Target: tetratricopeptide repeat protein from a Myxococcales bacterium, MSRDQIQGILARQQKDEAWYQAVFTESLMCFIEDKDPKSCIDRLRPLIDEGPENLKAHGRLLMGHAYRSMGRQRLAIFNYQAVARRENVDEATIIALAALTEIGDASSQKLAQSRIDLLRQQDPAPSYLDLLDGGTSLQSVQEILSE
Starting binder: MSGLTPEEKAEYLKRKGRKEMREDLAWLVPEMSEEEQEELKKILDDADREVDEKGTDENFGKVYYKSDLINKVFRLLERVFGD

Predicted structure:
């Protein structure tokens, strides 16, 4: 999706799911292409505040990644914890848990690893656990969301 | 097995959510001023009151990790640690 297409969607007055996906995609471009985590954080706020719950989870992951890249680990960890504490266990959960094992405080690291271990014991184990083996905790969220 | 009624399960989940939020913040609290800690306490007390008033959804603990509360806490943390 091009930036012109994104701006066309964002210019609409209607804040539907496509509008919030455009907010996320623009924020992701700020982070990955522009190398501008501060703009990423600022642009994510409508999604974080008012967006659909599933997109909010990915928005919080991206906000966590942005603060992490700025060296603001406390803020990053809180965002990852917020995602990891959701009832839903999905791809966003796994990414958050992986990030917590990497940079969390001692308690968060231990809790995150324990939860990953429990998920690996499921039969069948969730396929999204393969993300842990690929080192995807800081990789492009755009690829995950485009699926 | 539980042996838990729906009311007992809801109470358990409420207590769990209250505990988990405070545990997730505990390592940060010593770095906050007394005024900032009091702001956090007010945010969490308001959430506790909302949970107590709104009844017994089986997903009671989810209230503590719903967007409204998380956003309030995070905005406070951004003011404290966002430099």

Every structure and every effect on binding described here was computed with a structure prediction model, and none was measured.

## Trial 1: Y65W + F81L

In the presence of Y65W + F81L, binding to the target was predicted to be greatly diminished compared with the starting design. Both positions are in the binder's helix 3. Y65 had packed against the target's R85, and W65 still did. F81 had packed against the target's R74 and L75; L81 kept only L75, while its backbone gained a hydrogen bond to R72. The binder's W27 also lost its contact with D105, and E78 its packing on L75. One inference is that leucine, smaller and not aromatic, covered R74 less well. Neither change was kept.

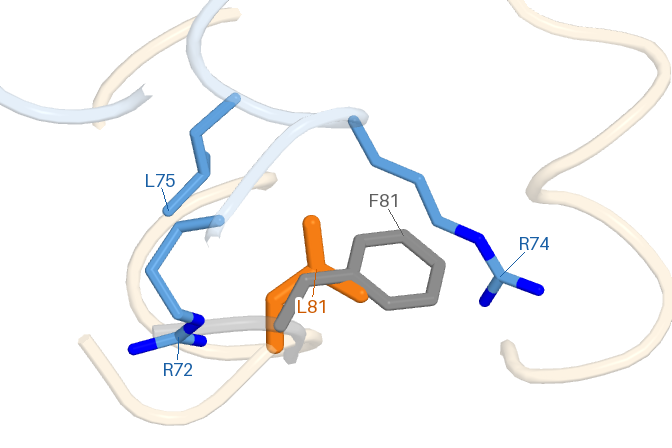
Close-up of F81L near the target's R72, R74 and L75, with the old side chain in gray, the new one in orange and the target's residues in blue. Each close-up shows one of several predicted models, with close polar atoms joined by dashes; a bond that most other predictions lack is treated as absent in the text.

## Trial 2: E20P + D24Y

For the E20P + D24Y variant, predicted binding affinity declined sharply against the best design so far, still the starting one. Both residues are in helix 1, where E20 and D24 each formed a salt bridge with the target's R85, and D24 also packed on Q81. The model did not settle on a dependable placement for the variant, so its new contacts can't be read. Proline fits poorly inside a helix, which may have contributed, but the two changes were not separated. Neither was kept.

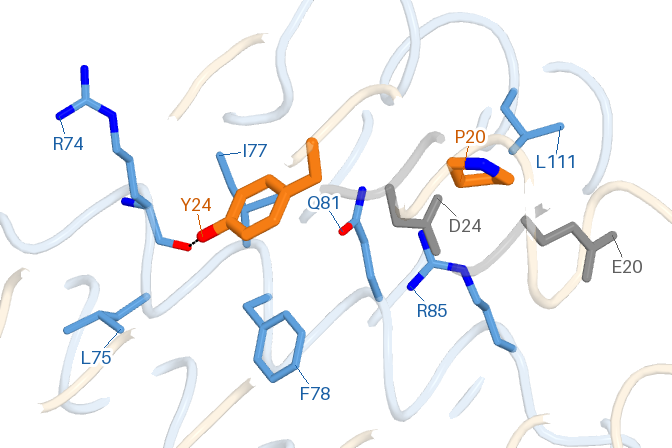
Close-up of E20P and D24Y, with the target's R74, L75, I77, F78, Q81, R85 and L111 drawn.

## Trial 3: D24T + Y65D

Binding to the target after D24T + Y65D: unchanged in the predictions, tentatively. T24 gave up the salt bridge with the target's R85 but made a hydrogen bond to it, and packed on F78 and Q81. D65 lost the packing on R85 and came only marginally near K56. E20 lost its own salt bridge with R85. Threonine is polar, so it could still engage R85 without a charge, which may be why the loss cost little. With no clear gain, the starting design remained the best so far.

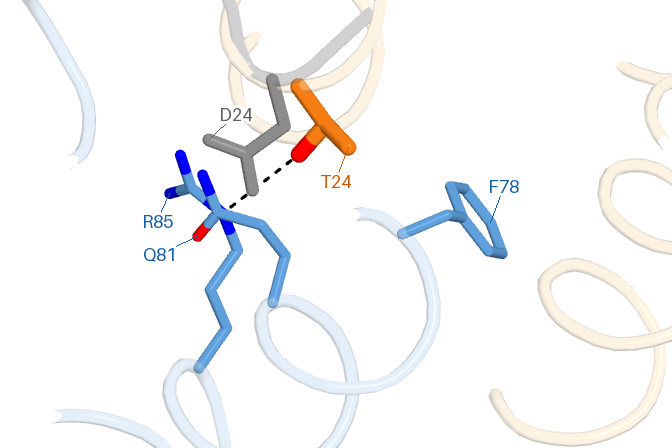
Close-up of D24T beside the target's F78, Q81 and R85.

## Trial 4: D24E + L25F

Applied to the best design so far, D24E + L25F was predicted to disfavor binding strongly. The two neighbors sit in helix 1. E24 kept the salt bridge with the target's R85 and the packing on Q81, and F25 still packed on F78, as L25 had. The losses were elsewhere: E20 no longer touched R85, and I70 in helix 3 lost A82. Both new side chains are larger than the old ones, so crowding is a possible cause, though the contacts don't prove it. The starting design stayed in place.

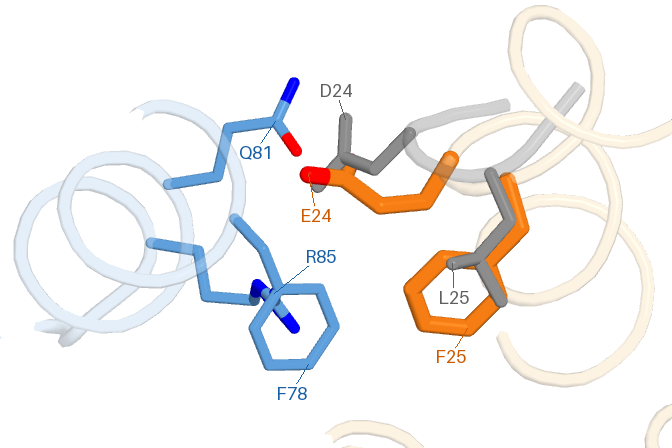
Close-up of D24E and L25F, with the target's F78, Q81 and R85 drawn.

## Trial 5: D24E + E78D

In the presence of D24E + E78D, binding to the target was predicted to be greatly diminished. In the best design so far, helix 3's E78 formed a salt bridge with the target's R45, a hydrogen bond to Y67, and packing on Y67 and L75. D24 faced Q81 and R85 from helix 1. Both changes kept the negative charge and altered only the side chain's length, so a loss of charge can't be the explanation; a poorer fit in size may be. The variant's pose was too uncertain to show which contacts survived. Neither change was carried forward.

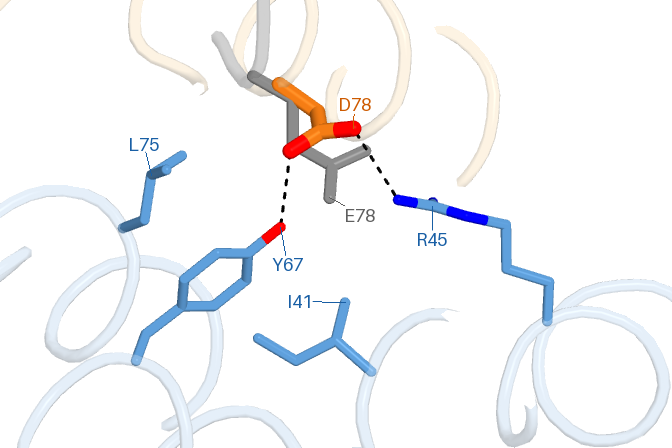
Close-up of E78D near the target's I41, R45, Y67 and L75.

## Trial 6: E31W + G82D

For the E31W + G82D variant, predicted binding affinity declined sharply. E31, in helix 1, had formed a salt bridge with the target's R74; W31 only grazed that residue. G82, in the loop after helix 3, had been at the fringe of R72 and L75, and D82 was likewise marginal to R72. Y65 gained packing on A82, and F81 gained a backbone hydrogen bond to R72, but E78 lost its packing on Y67 and F81 its packing on L75. Tryptophan has no charge to pair with R74, a plausible part of the loss. The starting design was still the one to beat.

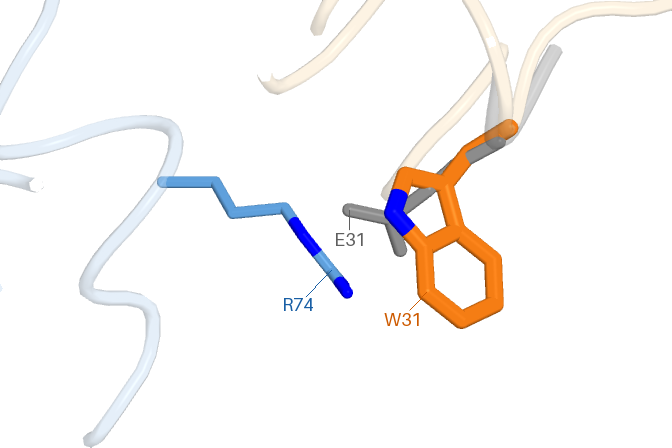
Close-up of E31W beside the target's R74.

## Trial 7: K62F + R75F

Binding to the target after K62F + R75F: much reduced in the predictions. K62, in the loop before helix 3, had packed on the target's E87; F62 packed on R85 instead. R75, in helix 3, had formed a salt bridge with D49, while F75 was only marginally near R45 and D49. M21 gained F78, Y65 gained A82 and K66 gained E53, but S67 lost K56 and I70 lost R60. Phenylalanine can't replace the charge pairing with D49, which may account for some of the decline. Both changes were dropped.

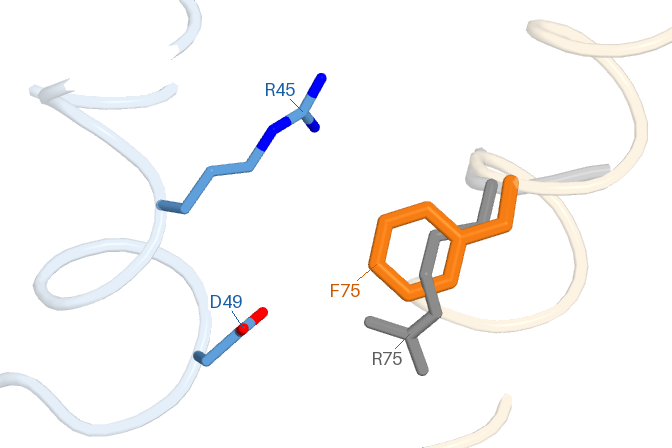
Close-up of R75F near the target's R45 and D49.

## Trial 8: F74I + D83L

Applied to the best design so far, F74I + D83L was predicted to disfavor binding strongly. F74, in helix 3, had packed on the target's M63, Y67, L75, F78 and N79; I74 kept only F78. D83, in the final loop, had made a backbone hydrogen bond to R72. L83 lost it and packed on Y67 and M70 instead. F81 also lost L75. Isoleucine is smaller than phenylalanine and lacks its ring, so it probably filled this site less fully, although D83L may share the blame. The starting design was retained.

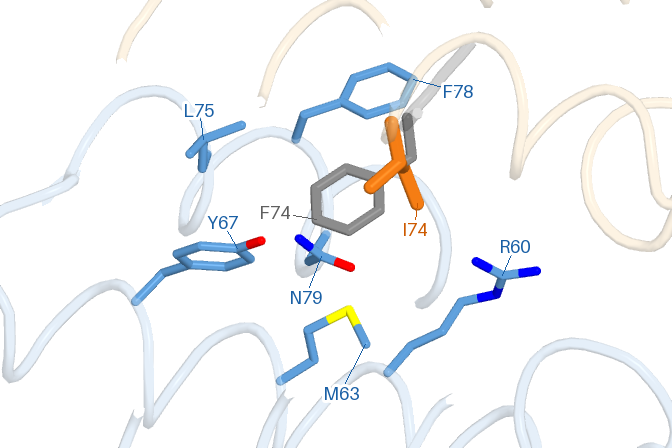
Close-up of F74I among the target's R60, M63, Y67, L75, F78 and N79.

## Trial 9: V63R + Y65W

In the presence of V63R + Y65W, binding to the target was predicted to be enhanced. Both positions are in helix 3. V63 had no steady contact with the target, and neither did R63. Y65 had packed on the target's R85; W65 packed on R85 and A82. In helix 1, M21 gained packing on F78. Tryptophan's larger aromatic surface may have helped, but V63R was never tested apart from it. Y65W had also been part of the much weaker first variant, so its effect seems to depend on what accompanies it. Both changes were carried forward, making this the best design so far.

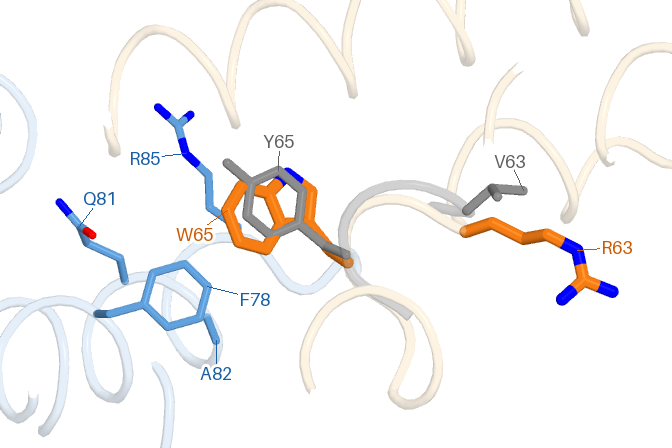
Close-up of V63R and Y65W, with the target's F78, Q81, A82 and R85 drawn.

## Trial 10: D24E + L28Y

For the D24E + L28Y variant, built on the design carrying V63R + Y65W, predicted binding affinity declined sharply. In that design, D24 packed on the target's Q81, made a backbone hydrogen bond to it and formed a salt bridge with R85. E24 kept only the packing. Y28, also in helix 1, gained a hydrogen bond to the backbone of R74 and packing on F78, while keeping L28's packing on R74. W65 gained Q81, but E20 lost R85, M21 lost F78 and K62 lost its salt bridge with E87. Glutamate's extra length may suit this spot poorly, though L28Y can't be cleared. Neither change was kept.

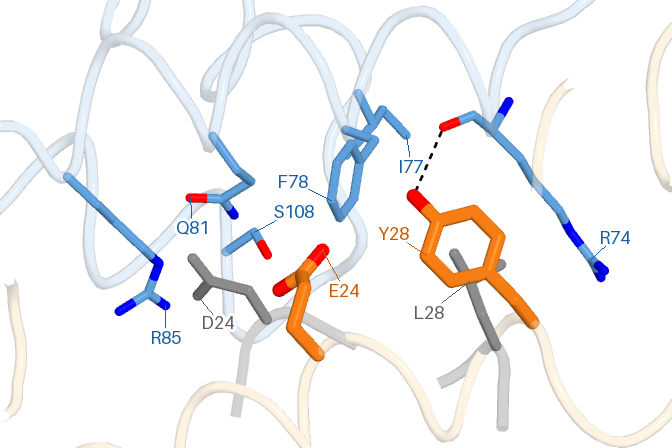
Close-up of D24E and L28Y, with the target's R74, I77, F78, Q81, R85 and S108 drawn.

## Trial 11: E23V + D24Q

Binding to the target after E23V + D24Q: much reduced in the predictions. E23, in helix 1, had been only marginally near the target's R85, and V23 had no steady contact. Q24 made a hydrogen bond to Q81 and packed on Q81 and R85, but lost the salt bridge with R85. M21 also lost F78, and W65 lost A82. Missing charge at position 24 is not a sufficient explanation, because the uncharged T24 had been tolerated in the starting design. The cause stays open, and the V63R + Y65W design remained the best so far.

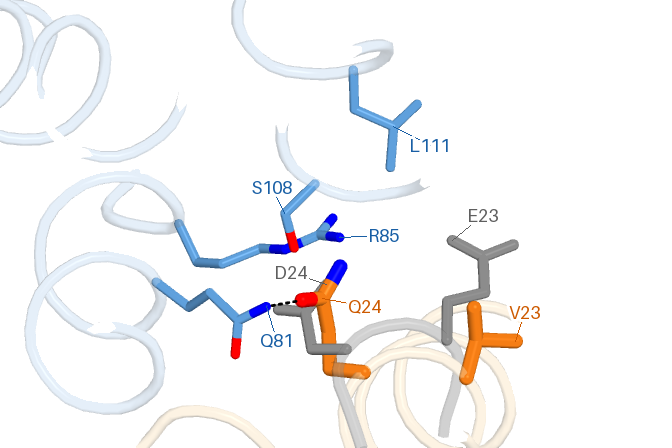
Close-up of E23V and D24Q, with the target's Q81, R85, S108 and L111 drawn.

## Trial 12: G17A + G61N

Applied to the best design so far, G17A + G61N was predicted to favor binding. Position 17 is in helix 1 and position 61 in the loop before helix 3; neither had a steady contact with the target before or after. The contacts don't explain the gain: E20 lost its salt bridge with the target's R85, and K62 lost both its packing on E87 and its salt bridge with it. Alanine generally suits a helix better than glycine, which may have helped the binder hold its shape, but that is a guess. Both changes joined V63R + Y65W in the new best design so far.

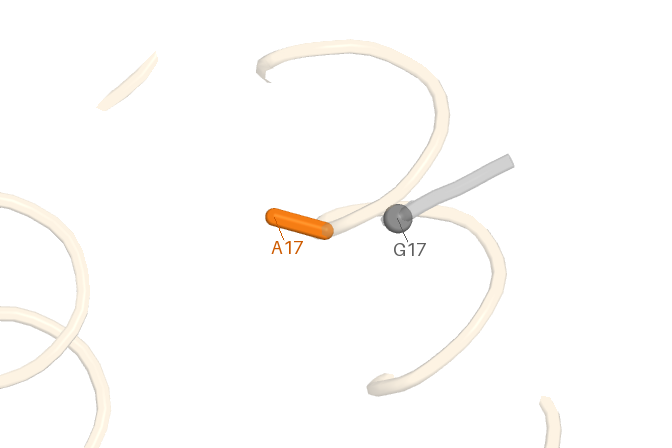
Close-up of G17A, with no target residue near enough to be drawn.

## Trial 13: F74K + F81Y

In the presence of F74K + F81Y, binding to the target was predicted to be greatly diminished. In the best design so far, F74 packed on the target's M63, Y67, L75, F78 and N79, and F81 on R74. The model gave no trustworthy pose for the variant, so the fate of those contacts is unknown. Lysine brings a positive charge to a largely hydrophobic site, a likely handicap. F81Y adds a hydroxyl, and its separate effect can't be judged. Both changes were rejected.

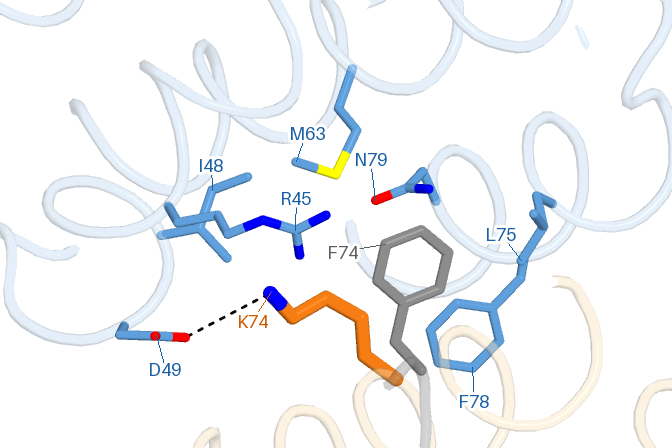
Close-up of F74K among the target's R45, I48, D49, M63, L75, F78 and N79.

## Trial 14: E20F + F74D

For the E20F + F74D variant, predicted binding affinity declined sharply. F20 kept the packing on the target's R85 and added F78. D74 formed salt bridges with R45 and R60, but of F74's packing partners it kept only F78. Y12 gained a hydrogen bond to E87, E31 packing on R74, and K66 packing on E53. Against that, M21 lost F78, E23 lost its salt bridge with R85, and S67 lost its hydrogen bond to E53. Aspartate is small and charged, so the new salt bridges probably did not make up for the lost aromatic packing. The best design so far was unchanged.

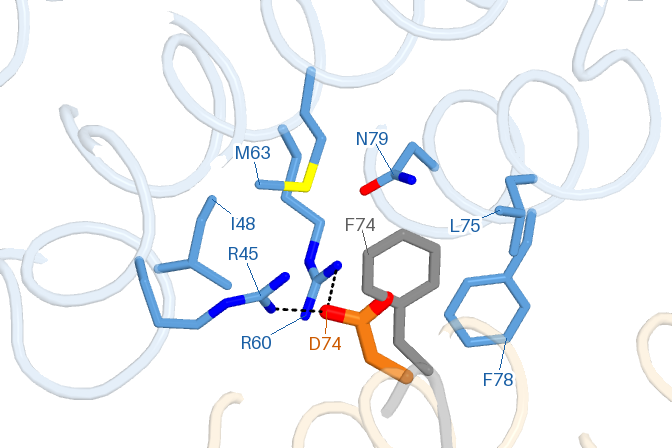
Close-up of F74D among the target's R45, I48, R60, M63, L75, F78 and N79.

## Trial 15: L25K + D83L

Binding to the target after L25K + D83L: much reduced in the predictions. L25, in helix 1, had packed on the target's F78, and D83, in the final loop, had made a backbone hydrogen bond to R72. No reliable pose emerged for the variant, so its contacts can't be compared. Replacing a hydrophobic side chain with a charged one opposite F78 is a plausible cause, but D83L was present too. Neither change was kept.

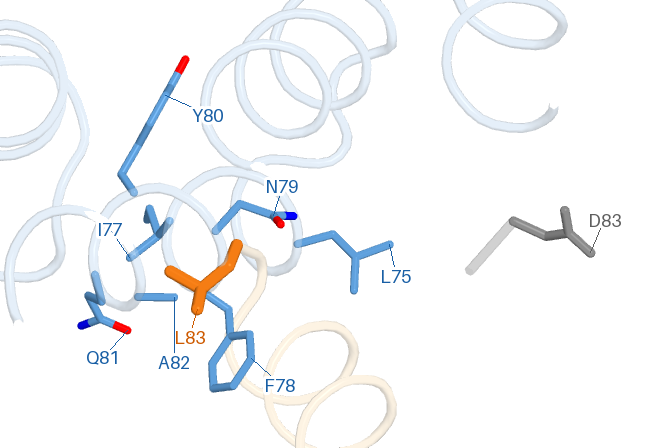
Close-up of D83L, with the variant laid onto the earlier design's pose and the target's L75, I77, F78, N79, Y80, Q81 and A82 drawn.

## Trial 16: E23Y + F81Q

Applied to the best design so far, E23Y + F81Q was predicted to disfavor binding strongly. E23 had formed a salt bridge with the target's R85; Y23 had no steady contact. Q81 still packed on R74 and added L75. W27 gained the target's Q81, N71 a hydrogen bond to D49, and D83 a salt bridge with R72. However, E20 lost R85, M21 lost F78, and D24 lost the target's Q81. Tyrosine carries no charge to pair with R85, which may explain part of the decline. Both changes were discarded.

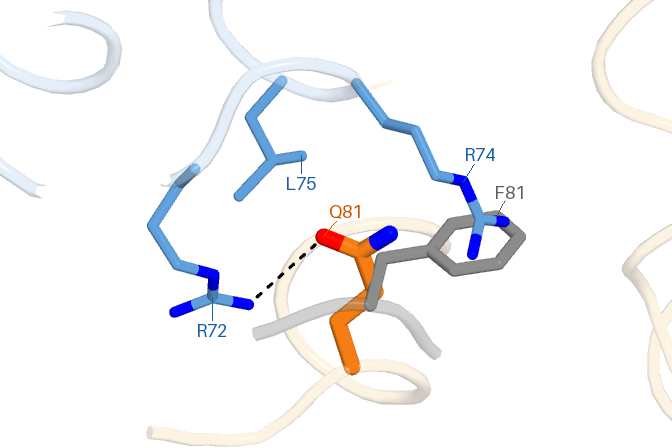
Close-up of F81Q near the target's R72, R74 and L75.

## The best design overall

The best design overall was the one from trial 12, which carries G17A, G61N, V63R and Y65W and was predicted to bind better than the starting design.

Final binder: MSGLTPEEKAEYLKRKARKEMREDLAWLVPEMSEEEQEELKKILDDADREVDEKGTDENFNKRYWKSDLINKVFRLLERVFGD

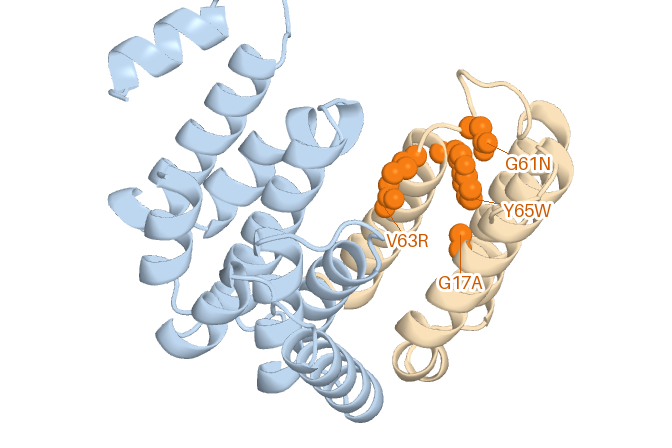
The whole final complex, with the target in pale blue, the binder in pale orange and the side chains that differ from the start as orange spheres.

## What this target wants from a binder

The predictions favor a hydrophobic core built around the target's F78. On the binder, L25, I70, V73, F74 and L77 all pack there. F74 matters most among the tested positions: isoleucine, lysine and aspartate all came with large predicted losses, so a large aromatic side chain looks best. F81, beside R74, also fared badly as leucine, tyrosine or glutamine. Each of these changes had a partner, so the evidence is consistent rather than conclusive.

Around that core, the target's arginines favor acidic partners: E78 for R45, E31 for R74, and E23 and D24 for R85. The target's D49 favors a positive charge, supplied by R75. Length seems to matter as well as charge. Glutamate at position 24 appeared in three much weaker variants and aspartate at 78 in one, always alongside another change. Threonine at 24 was tolerated, so that position is not strictly tied to a charge.

The predictions advise against putting a charge at position 25 or 74, swapping the acids at 23 and 31 for uncharged side chains, or placing proline at position 20. Leucine at 83 is also doubtful, having appeared in two much weaker variants. The safer places to explore appear to be positions 17, 61, 63 and 65, away from the core, where the paired changes brought the only predicted gains. Which member of each pair was responsible remains unknown.